# Mutations at the interface of a minibinder and a bacterial CBS domain protein

The target is a bacterial CBS domain protein, and the sequence used here may represent one domain of it. Its binding site is mostly helical, with some loop residues, and presents both hydrophobic and charged side chains.

Target sequence: MTISKILSQKGTAVHTARSTMTVEEAIKTMWELEISALVICDDGRRIDGIVSDRGIIRALASQGTEIMGRPIADIMTREVITCRPTDRINDIMAQMTERRIRHFPVVDGEGMLMALVSIGDVVKHRIDQIANDAEHMREYITNAR

The binder is a 63-residue miniprotein that meets this site with its first two helices.

Starting binder sequence: SLELIAAFFVMPARFFARDYELLKEEGGEDGKALMEDIDELFKELQDALDGNPELKAIYERLQ

Predicted complex (target, then binder):
Amino acid sequence: MTISKILSQKGTAVHTARSTMTVEEAIKTMWELEISALVICDDGRRIDGIVSDRGIIRALASQGTEIMGRPIADIMTREVITCRPTDRINDIMAQMTERRIRHFPVVDGEGMLMALVSIGDVVKHRIDQIANDAEHMREYITNAR
Amino acid sequence: SLELIAAFFVMPARFFARDYELLKEEGGEDGKALMEDIDELFKELQDALDGNPELKAIYERLQ
């Protein structure tokens, strides 16, 4: 099972922002859209950075609420690790846990942003797979008479 | 805009509440790692609240 399977279920919509967006604007956007990360793309294609709910919480804890007016570029993660639609889900989940990365942008063959996969997306896929396996086992046992 | 920050702090708990019990039982080592990561996030959030009593009061009312 590859990342393509997750994308076929959740879709490829990804929320992006410019690096000049303020921290307050990012919080408002993430709250209104019910999302846990924004990918920063100044040209709408190349990834410049990523900001997550955790990153914002950490910045508020260490720097205080005065950062609300600062550009998101001041707190975003710049070294963004990405994946491809052909990457195996289990490999990406292992990288998420090992590297403590909760979001993987998905890039196309040219390295351009096409989607975003979260740890929640991967966990949901595993939970759904477990439920489907249990259903198929019940059907198999019931029909094997 | 402390109310906005407080509302933002409530979001992580809502996203994970529905799947928490299944993940705890069925998630294996990756589920355990996710639970530890969630615990760490809530510790960081608590540190932020402890540093701002007004924010903490608003946060507690939203729960």
């Amino acid at each position: 099972m590859t990342i393509s399977k997750i994308l076929s279920q959740k879709g490829t919509a990804v929320h992006t922002a410019r690096s000049t967006m303020t921290v307050e604007e990012a919080i408002k956007t993430m709250w209104e859209l019910e999302i846990s990360a924004l990918v920063i793309c100044d040209d709408g294609r190349r990834i410049d950075g990523i900001v997550s709910d955790r990153g914002i919480i950490r910045a508020l804890a260490s720097q205080g609420t005065e950062i609300m007016g600062r550009p998101i570029a001041d707190i975003m993660t710049r070294e963004v690790i990405t994946c491809r639609p052909t990457d195996r889900i289990n490999d990406i989940m292992a990288q998420m846990t090992e590297r403590r990365i909760r979001h993987f942008p998905v890039v196309d063959g040219e390295g351009m942003l096409m989607a975003l996969v979260s740890i929640g997306d991967v966990v949901k896929h595993r939970i759904d797979q477990i439920a489907n396996d249990a259903e198929h086992m019940r059907e198999y046992i019931t029909n094997a008479r | 805009s402390l109310e906005l920050i407080a509302a933002f702090f409530v979001m992580p708990a809502r996203f994970f509440a529905r799947d928490y019990e299944l993940l705890k039982e069925e998630g294996g080592e990756d589920g355990k790692a996710l639970m530890e990561d969630i615990d760490e996030l809530f510790k960081e959030l608590q540190d932020a609240l402890d540093g701002n009593p007004e924010l903490k009061a608003i946060y507690e009312r939203l729960q």

All structures and outcomes here are computed, so a better or worse ranking reflects a prediction about the interface and not a measured affinity. Each step mutates the baseline, meaning the best design up to that point, and mutations always refer to the binder.

## The charged face of helix 2 and the pocket around binder position 8

Step 1, A33K/D37F, ranks far worse than the starting design. In the baseline, binder A33 rests against target T97, while binder D37 forms salt bridges with target R54, R100 and R102. The variant cannot be placed reliably on the target, so its contacts are unknown. Replacing a carboxylate with an uncharged ring among these arginines is a plausible cause, although this step does not separate the mutations.

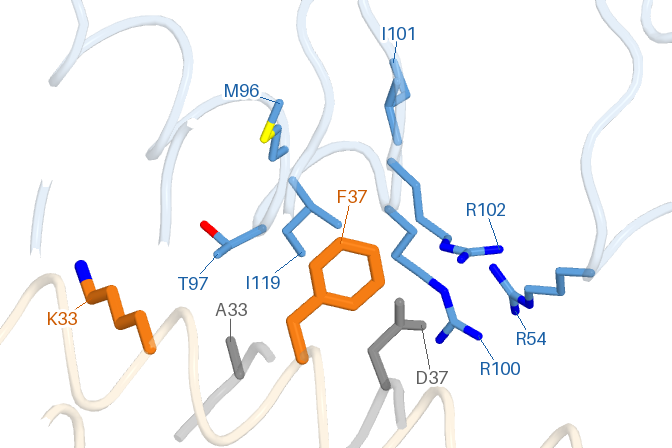
D37F and A33K near target R54, T97, R100 and R102, with old side chains in gray, new ones in orange and target residues in blue. Only one of the repeated predictions is pictured each time, with dashes for its possible hydrogen bonds; the text counts only contacts that most of the models share.

In step 2, F8H/E44Q is predicted to impair binding severely. Binder F8, on helix 1, ordinarily sits in a pocket formed by target I27, M30, D53 and I56, and binder E44 pairs with target R54 and R58. No dependable complex emerges for the variant. Histidine makes the ring more polar and glutamine removes a charge, so either could contribute.

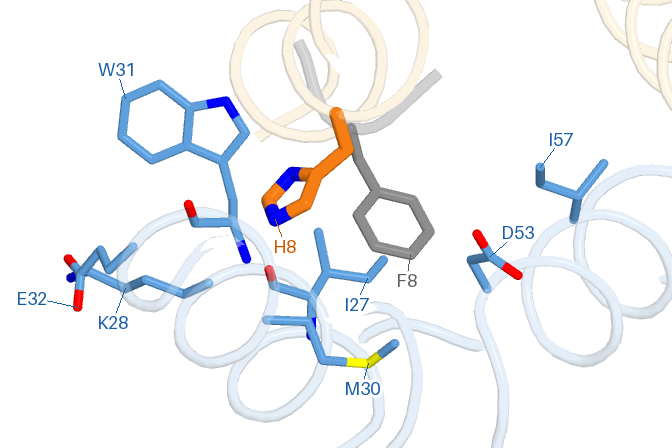
F8H, laid onto the baseline pose, near target I27, M30, W31 and D53.

Predicted binding is also much weaker with F8Y/E40K in step 3. Tyrosine adds a hydroxyl to a ring in largely hydrophobic surroundings. Lysine reverses the charge of binder E40, which had formed salt bridges with target R54 and R100. Crowding and charge repulsion are both possible, but the variant's position is too uncertain to show either.

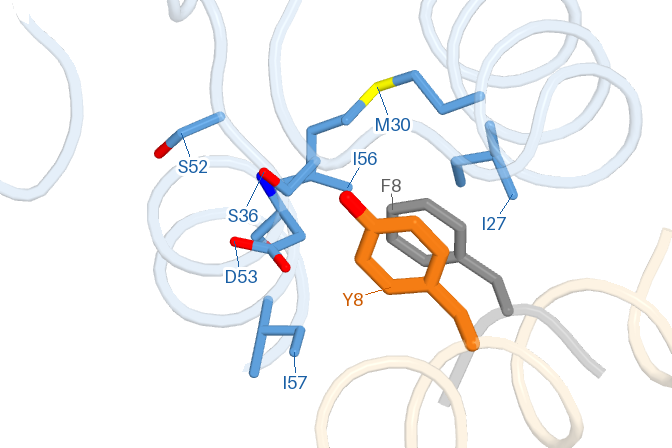
F8Y beside target I27, M30, D53 and I56.

Step 4 introduces F8I/A48L and ranks worse than the baseline. Isoleucine keeps binder position 8 hydrophobic but lacks the reach and flat face of phenylalanine, while leucine adds bulk where binder A48 meets target A61. A poorer fit at either site remains an inference, because the binding geometry is unresolved.

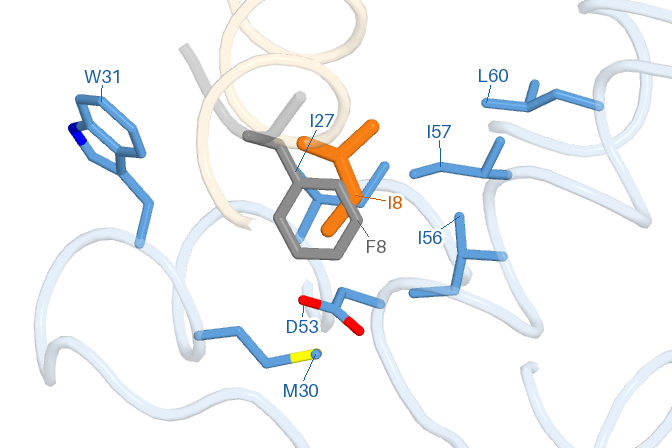
F8I with target I27, M30, I56 and L60.

F8E/L23F, in step 5, is expected to reduce affinity greatly. Glutamate would bring a negative charge into the pocket, next to the likewise negative target D53. Phenylalanine enlarges binder L23, which lies against target V123 farther along helix 1. The model offers no trustworthy new contacts for either residue.

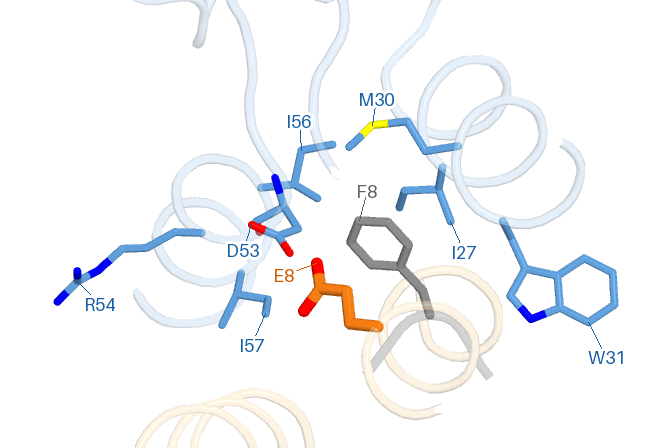
F8E, laid onto the baseline pose, near target I27, M30, D53 and I56.

## Side chains along both helices

The single mutation L4Y in step 6 ranks far worse. Binder L4 lies against target I27 and K28 near the start of helix 1, and with tyrosine there the binder has no well-defined placement. The larger ring and its hydroxyl may fit poorly in a space that accommodates leucine.

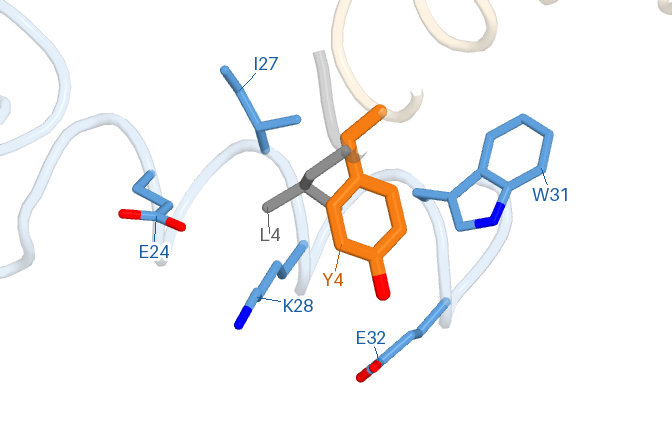
L4Y next to target E24, I27, K28 and W31.

In step 7, L45K is predicted to impair binding. Binder L45, on helix 2, makes a hydrophobic contact with target I57. The variant's contacts cannot be established, but a charged lysine is probably a poorer cover for that nonpolar side chain.

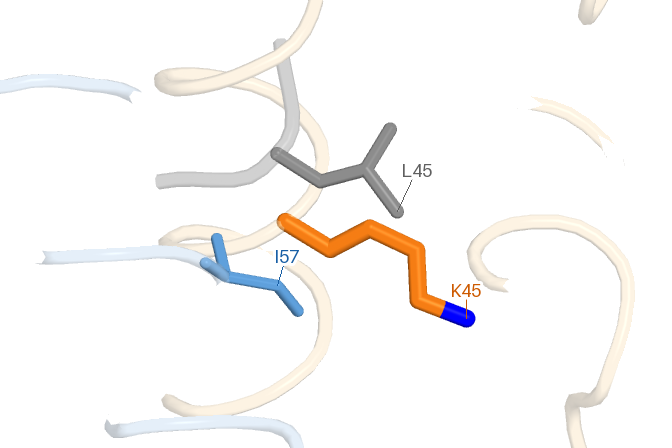
L45K beside target I57.

With F9W/L22M in step 8, predicted binding is much weaker. In the baseline, binder F9 covers target I57 and L60, whereas binder L22 only grazes target I127. The closer involvement of position 9 makes the bulk of tryptophan a reasonable suspect. However, the mutations are tested together and yield no reliable structure.

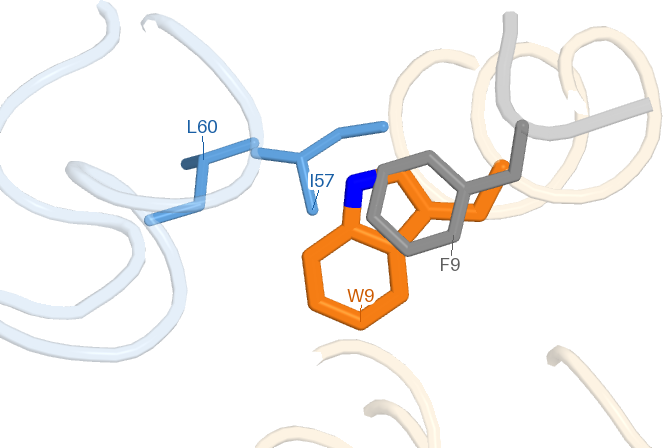
F9W with target I57 and L60.

Step 9, I5T/L41D, is expected to reduce affinity sharply. Binder I5 normally nestles among target L60, T65 and M68, and binder L41 lies along target R54. Both replacements remove nonpolar surface, which may explain the loss. Aspartate could in principle pair with the arginine, but the modelled complex is too uncertain to support that.

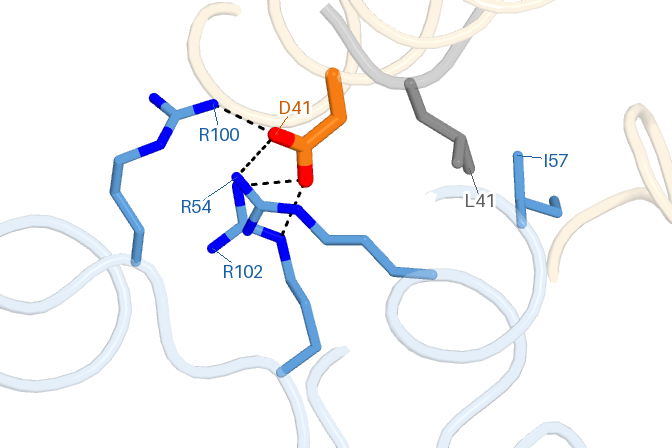
L41D near target R54, I57, R100 and R102.

F8M/F15N ranks far worse in step 10. Methionine puts a flexible chain in place of the rigid ring in the target's I27 and M30 pocket. Asparagine replaces binder F15, which has only glancing contact with target E34 and I35. The variant has no settled orientation, and the loss of either aromatic ring could matter.

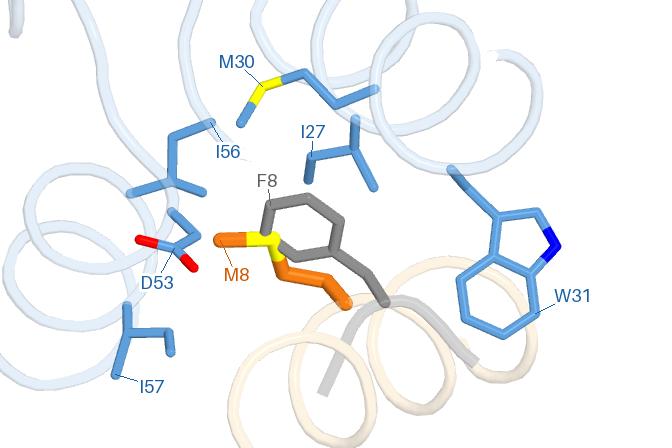
F8M among target I27, M30, D53 and I56.

In step 11, F8P/A33Y gives weaker predicted binding. Proline removes the pocket-filling ring of binder F8 and cannot donate a backbone hydrogen bond within helix 1. Tyrosine places a large side chain where binder A33 met target T97. Without a credible bound structure, neither effect can be confirmed.

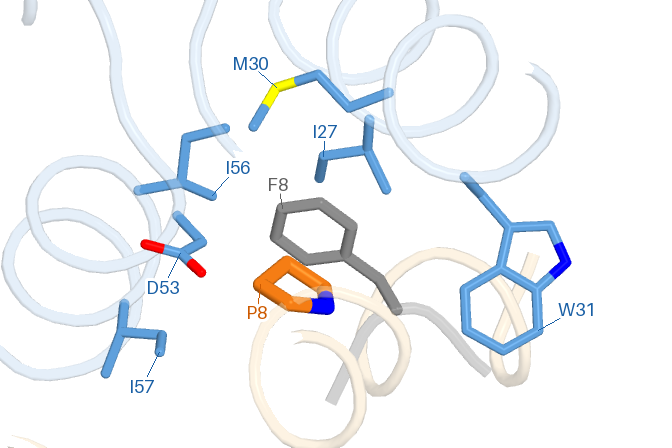
F8P with target I27, M30, W31 and I56.

Step 12 tests D37M alone, and it is predicted to impair binding severely. Methionine cannot reproduce the salt bridges from binder D37 to target R54, R100 and R102, and the variant is not docked with any certainty. This isolated change suggests that the arginine cluster needs an acidic partner here, which also fits the result with phenylalanine in step 1.

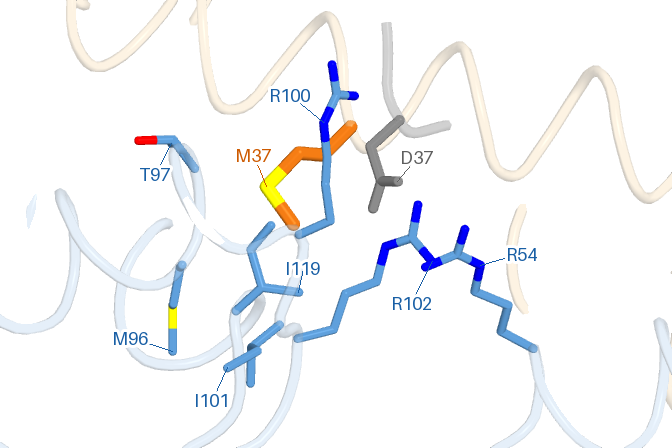
D37M near target R54, R100 and R102.

L2R, in step 13, ranks far worse as well. Binder L2 makes only marginal contact with target T65, and the arginine variant has no reliable placement. The contacts do not explain so large an effect.

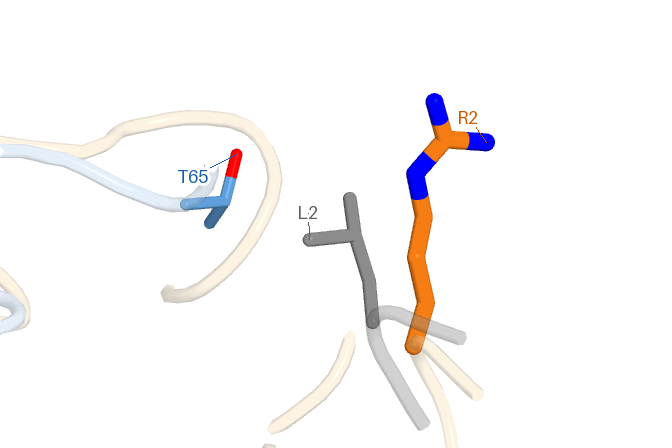
L2R beside target T65.

## The turn between the helices and its neighbours

Step 14, D30E/L41T, leaves predicted binding about the same. Binder E30 lies against target M93, as the aspartate did. Binder T41 only brushes target R54, I57 and R102, where leucine had packed against R54. Elsewhere, binder D37 loses its salt bridge to target R100, and binder E40 no longer packs against target R54. Position 41 thus tolerates a smaller neutral residue in this pairing, so the loss of leucine alone may not account for step 9. Neither mutation is kept.

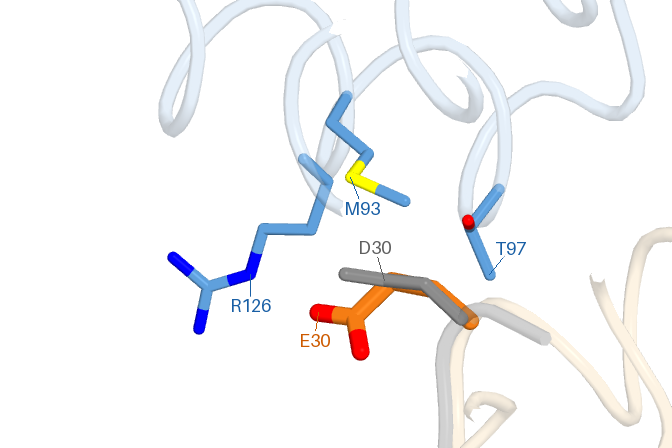
D30E with target M93, T97 and R126.

In step 15, L23V ranks about level with the baseline. Binder L23 reaches target V123, while the shorter valine makes no persistent contact with the target. That contact appears to contribute little in this background, and the starting design remains the baseline.

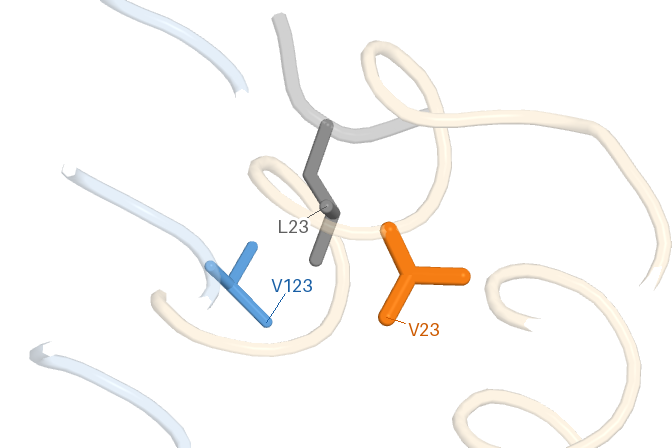
L23V beside target V123.

Step 16 introduces G28S/A33K, which is expected to enhance affinity greatly. Binder G28, in the connecting loop, had no lasting contact with the target, and serine now lightly touches target M93 and R126. Binder K33 rests against target T97, as alanine did. Other changes appear at a distance: binder P12 gains packing against target D53 and I57, binder F15 settles against target I35, and binder E40 loses its packing against target R54.

Serine may restrict the loop, or lysine may adjust how the helices sit, but neither mutation can be credited alone. Lysine's presence in this variant also points toward D37F as the main liability in step 1. Both mutations enter the baseline.

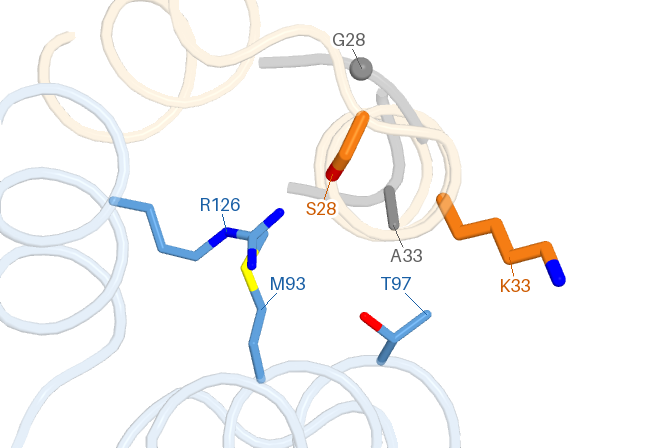
A33K and G28S near target M93, T97 and R126.

## The middle of helix 1 and the target's arginines

M11Q/L41M, in step 17, is predicted to improve binding over the new baseline. Binder M11 lay against target W31 and E34. Glutamine preserves that packing and adds hydrogen bonds to the backbone of target M30 and I35. On helix 2, binder M41 contacts target R54 and R102, just as leucine does in the baseline. The added hydrogen bonds offer the more visible explanation, although a contribution from methionine cannot be excluded. Both mutations are carried forward.

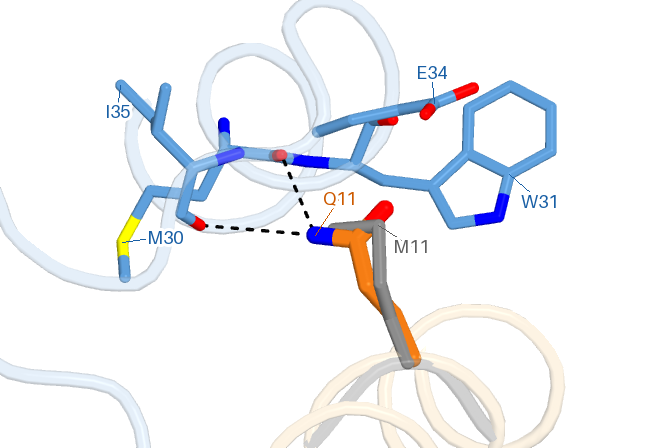
M11Q with target M30, W31, E34 and I35.

In step 18, P12A makes predicted binding stronger. Binder P12 touched target D53 and I57, and alanine retains only the contact with D53. The backbone of binder S1 gains a hydrogen bond to target E24, and binder D19 gains packing against target I119. In exchange, binder L4 loses contact with target E24, and the hydrogen bonds from the binder A7 backbone to target W31 and from binder Q11 to the target I35 backbone disappear.

With contacts both gained and lost, a likely explanation lies in the helix itself, since alanine supports a regular helical backbone and proline disrupts it. P12A joins the baseline.

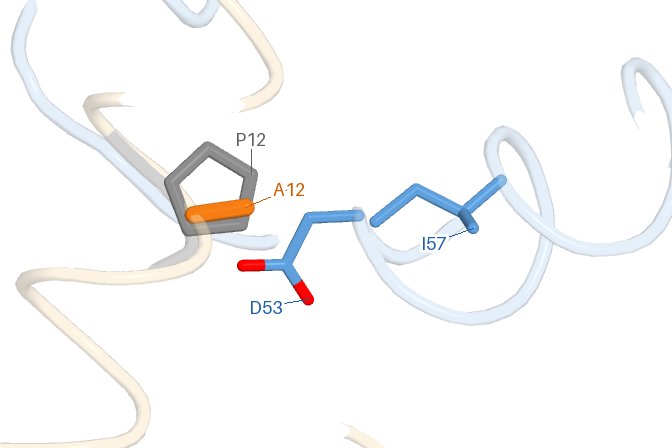
P12A beside target D53 and I57.

Step 19, E26D/E40W, is expected to leave affinity essentially unchanged. Binder D26 keeps the glutamate's salt bridge to target R126 and its contact with target V123, but no longer packs against target R126 and I127. Binder W40 only skims target R54, giving up the salt bridges that E40 made with target R54 and R100. Binder S28 gains a hydrogen bond to target R126, which may offset some of the loss. The charge at position 40 seems dispensable in this pairing, and neither mutation is retained.

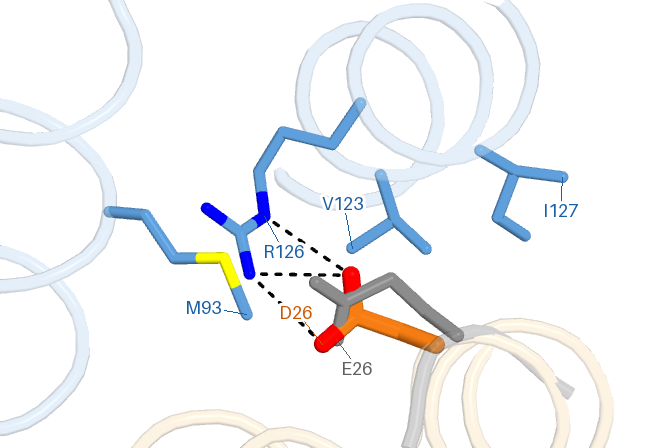
E26D near target M93, V123, R126 and I127.

## The interface as a whole

The best design is the one from step 18. It carries M11Q/P12A/G28S/A33K/L41M and ranks far better than the start, with a confidently predicted interface.

Final binder sequence: SLELIAAFFVQAARFFARDYELLKEEGSEDGKKLMEDIDEMFKELQDALDGNPELKAIYERLQ

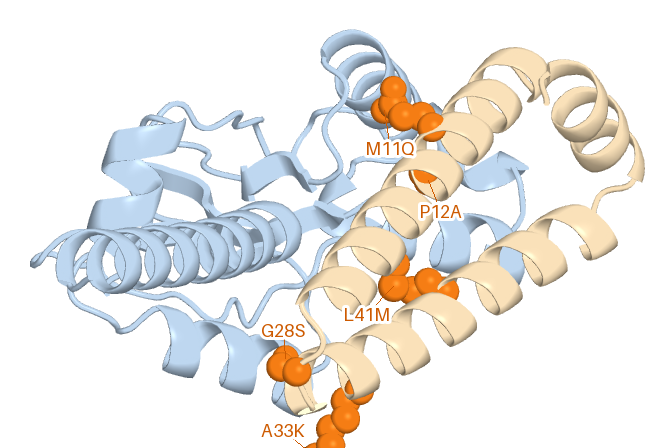
The final complex, with the target in pale blue, the binder in pale orange and the side chains that differ from the start as orange spheres.

Against this target, the predictions favor a binder with a closely fitted hydrophobic face on helix 1. Binder L4, I5, F8 and F9 cover the patch around target I27, M30, I56, I57 and L60, and binder L45 extends that cover from helix 2. Single mutations support leucine over tyrosine at position 4 and over lysine at position 45. Every variant lacking F8 ranks worse, though each also carries another mutation. Farther along helix 1, alanine is favored over proline at position 12, and a glutamine at position 11 that can hydrogen-bond to the target backbone is favored together with M41.

On helix 2, the predictions favor acidic side chains facing target R54, R58, R100 and R102. The evidence is clearest for binder D37, less direct for E44 and weakest for E40. Binder S28 and K33 are favored as a pair, while positions 23, 26, 30 and 41 accept some variation. The changes to avoid, on these predictions, are removing the charge at position 37, replacing the phenylalanine at position 8, adding charge or extra bulk to the hydrophobic face, placing arginine at position 2 and interrupting helix 1 with proline.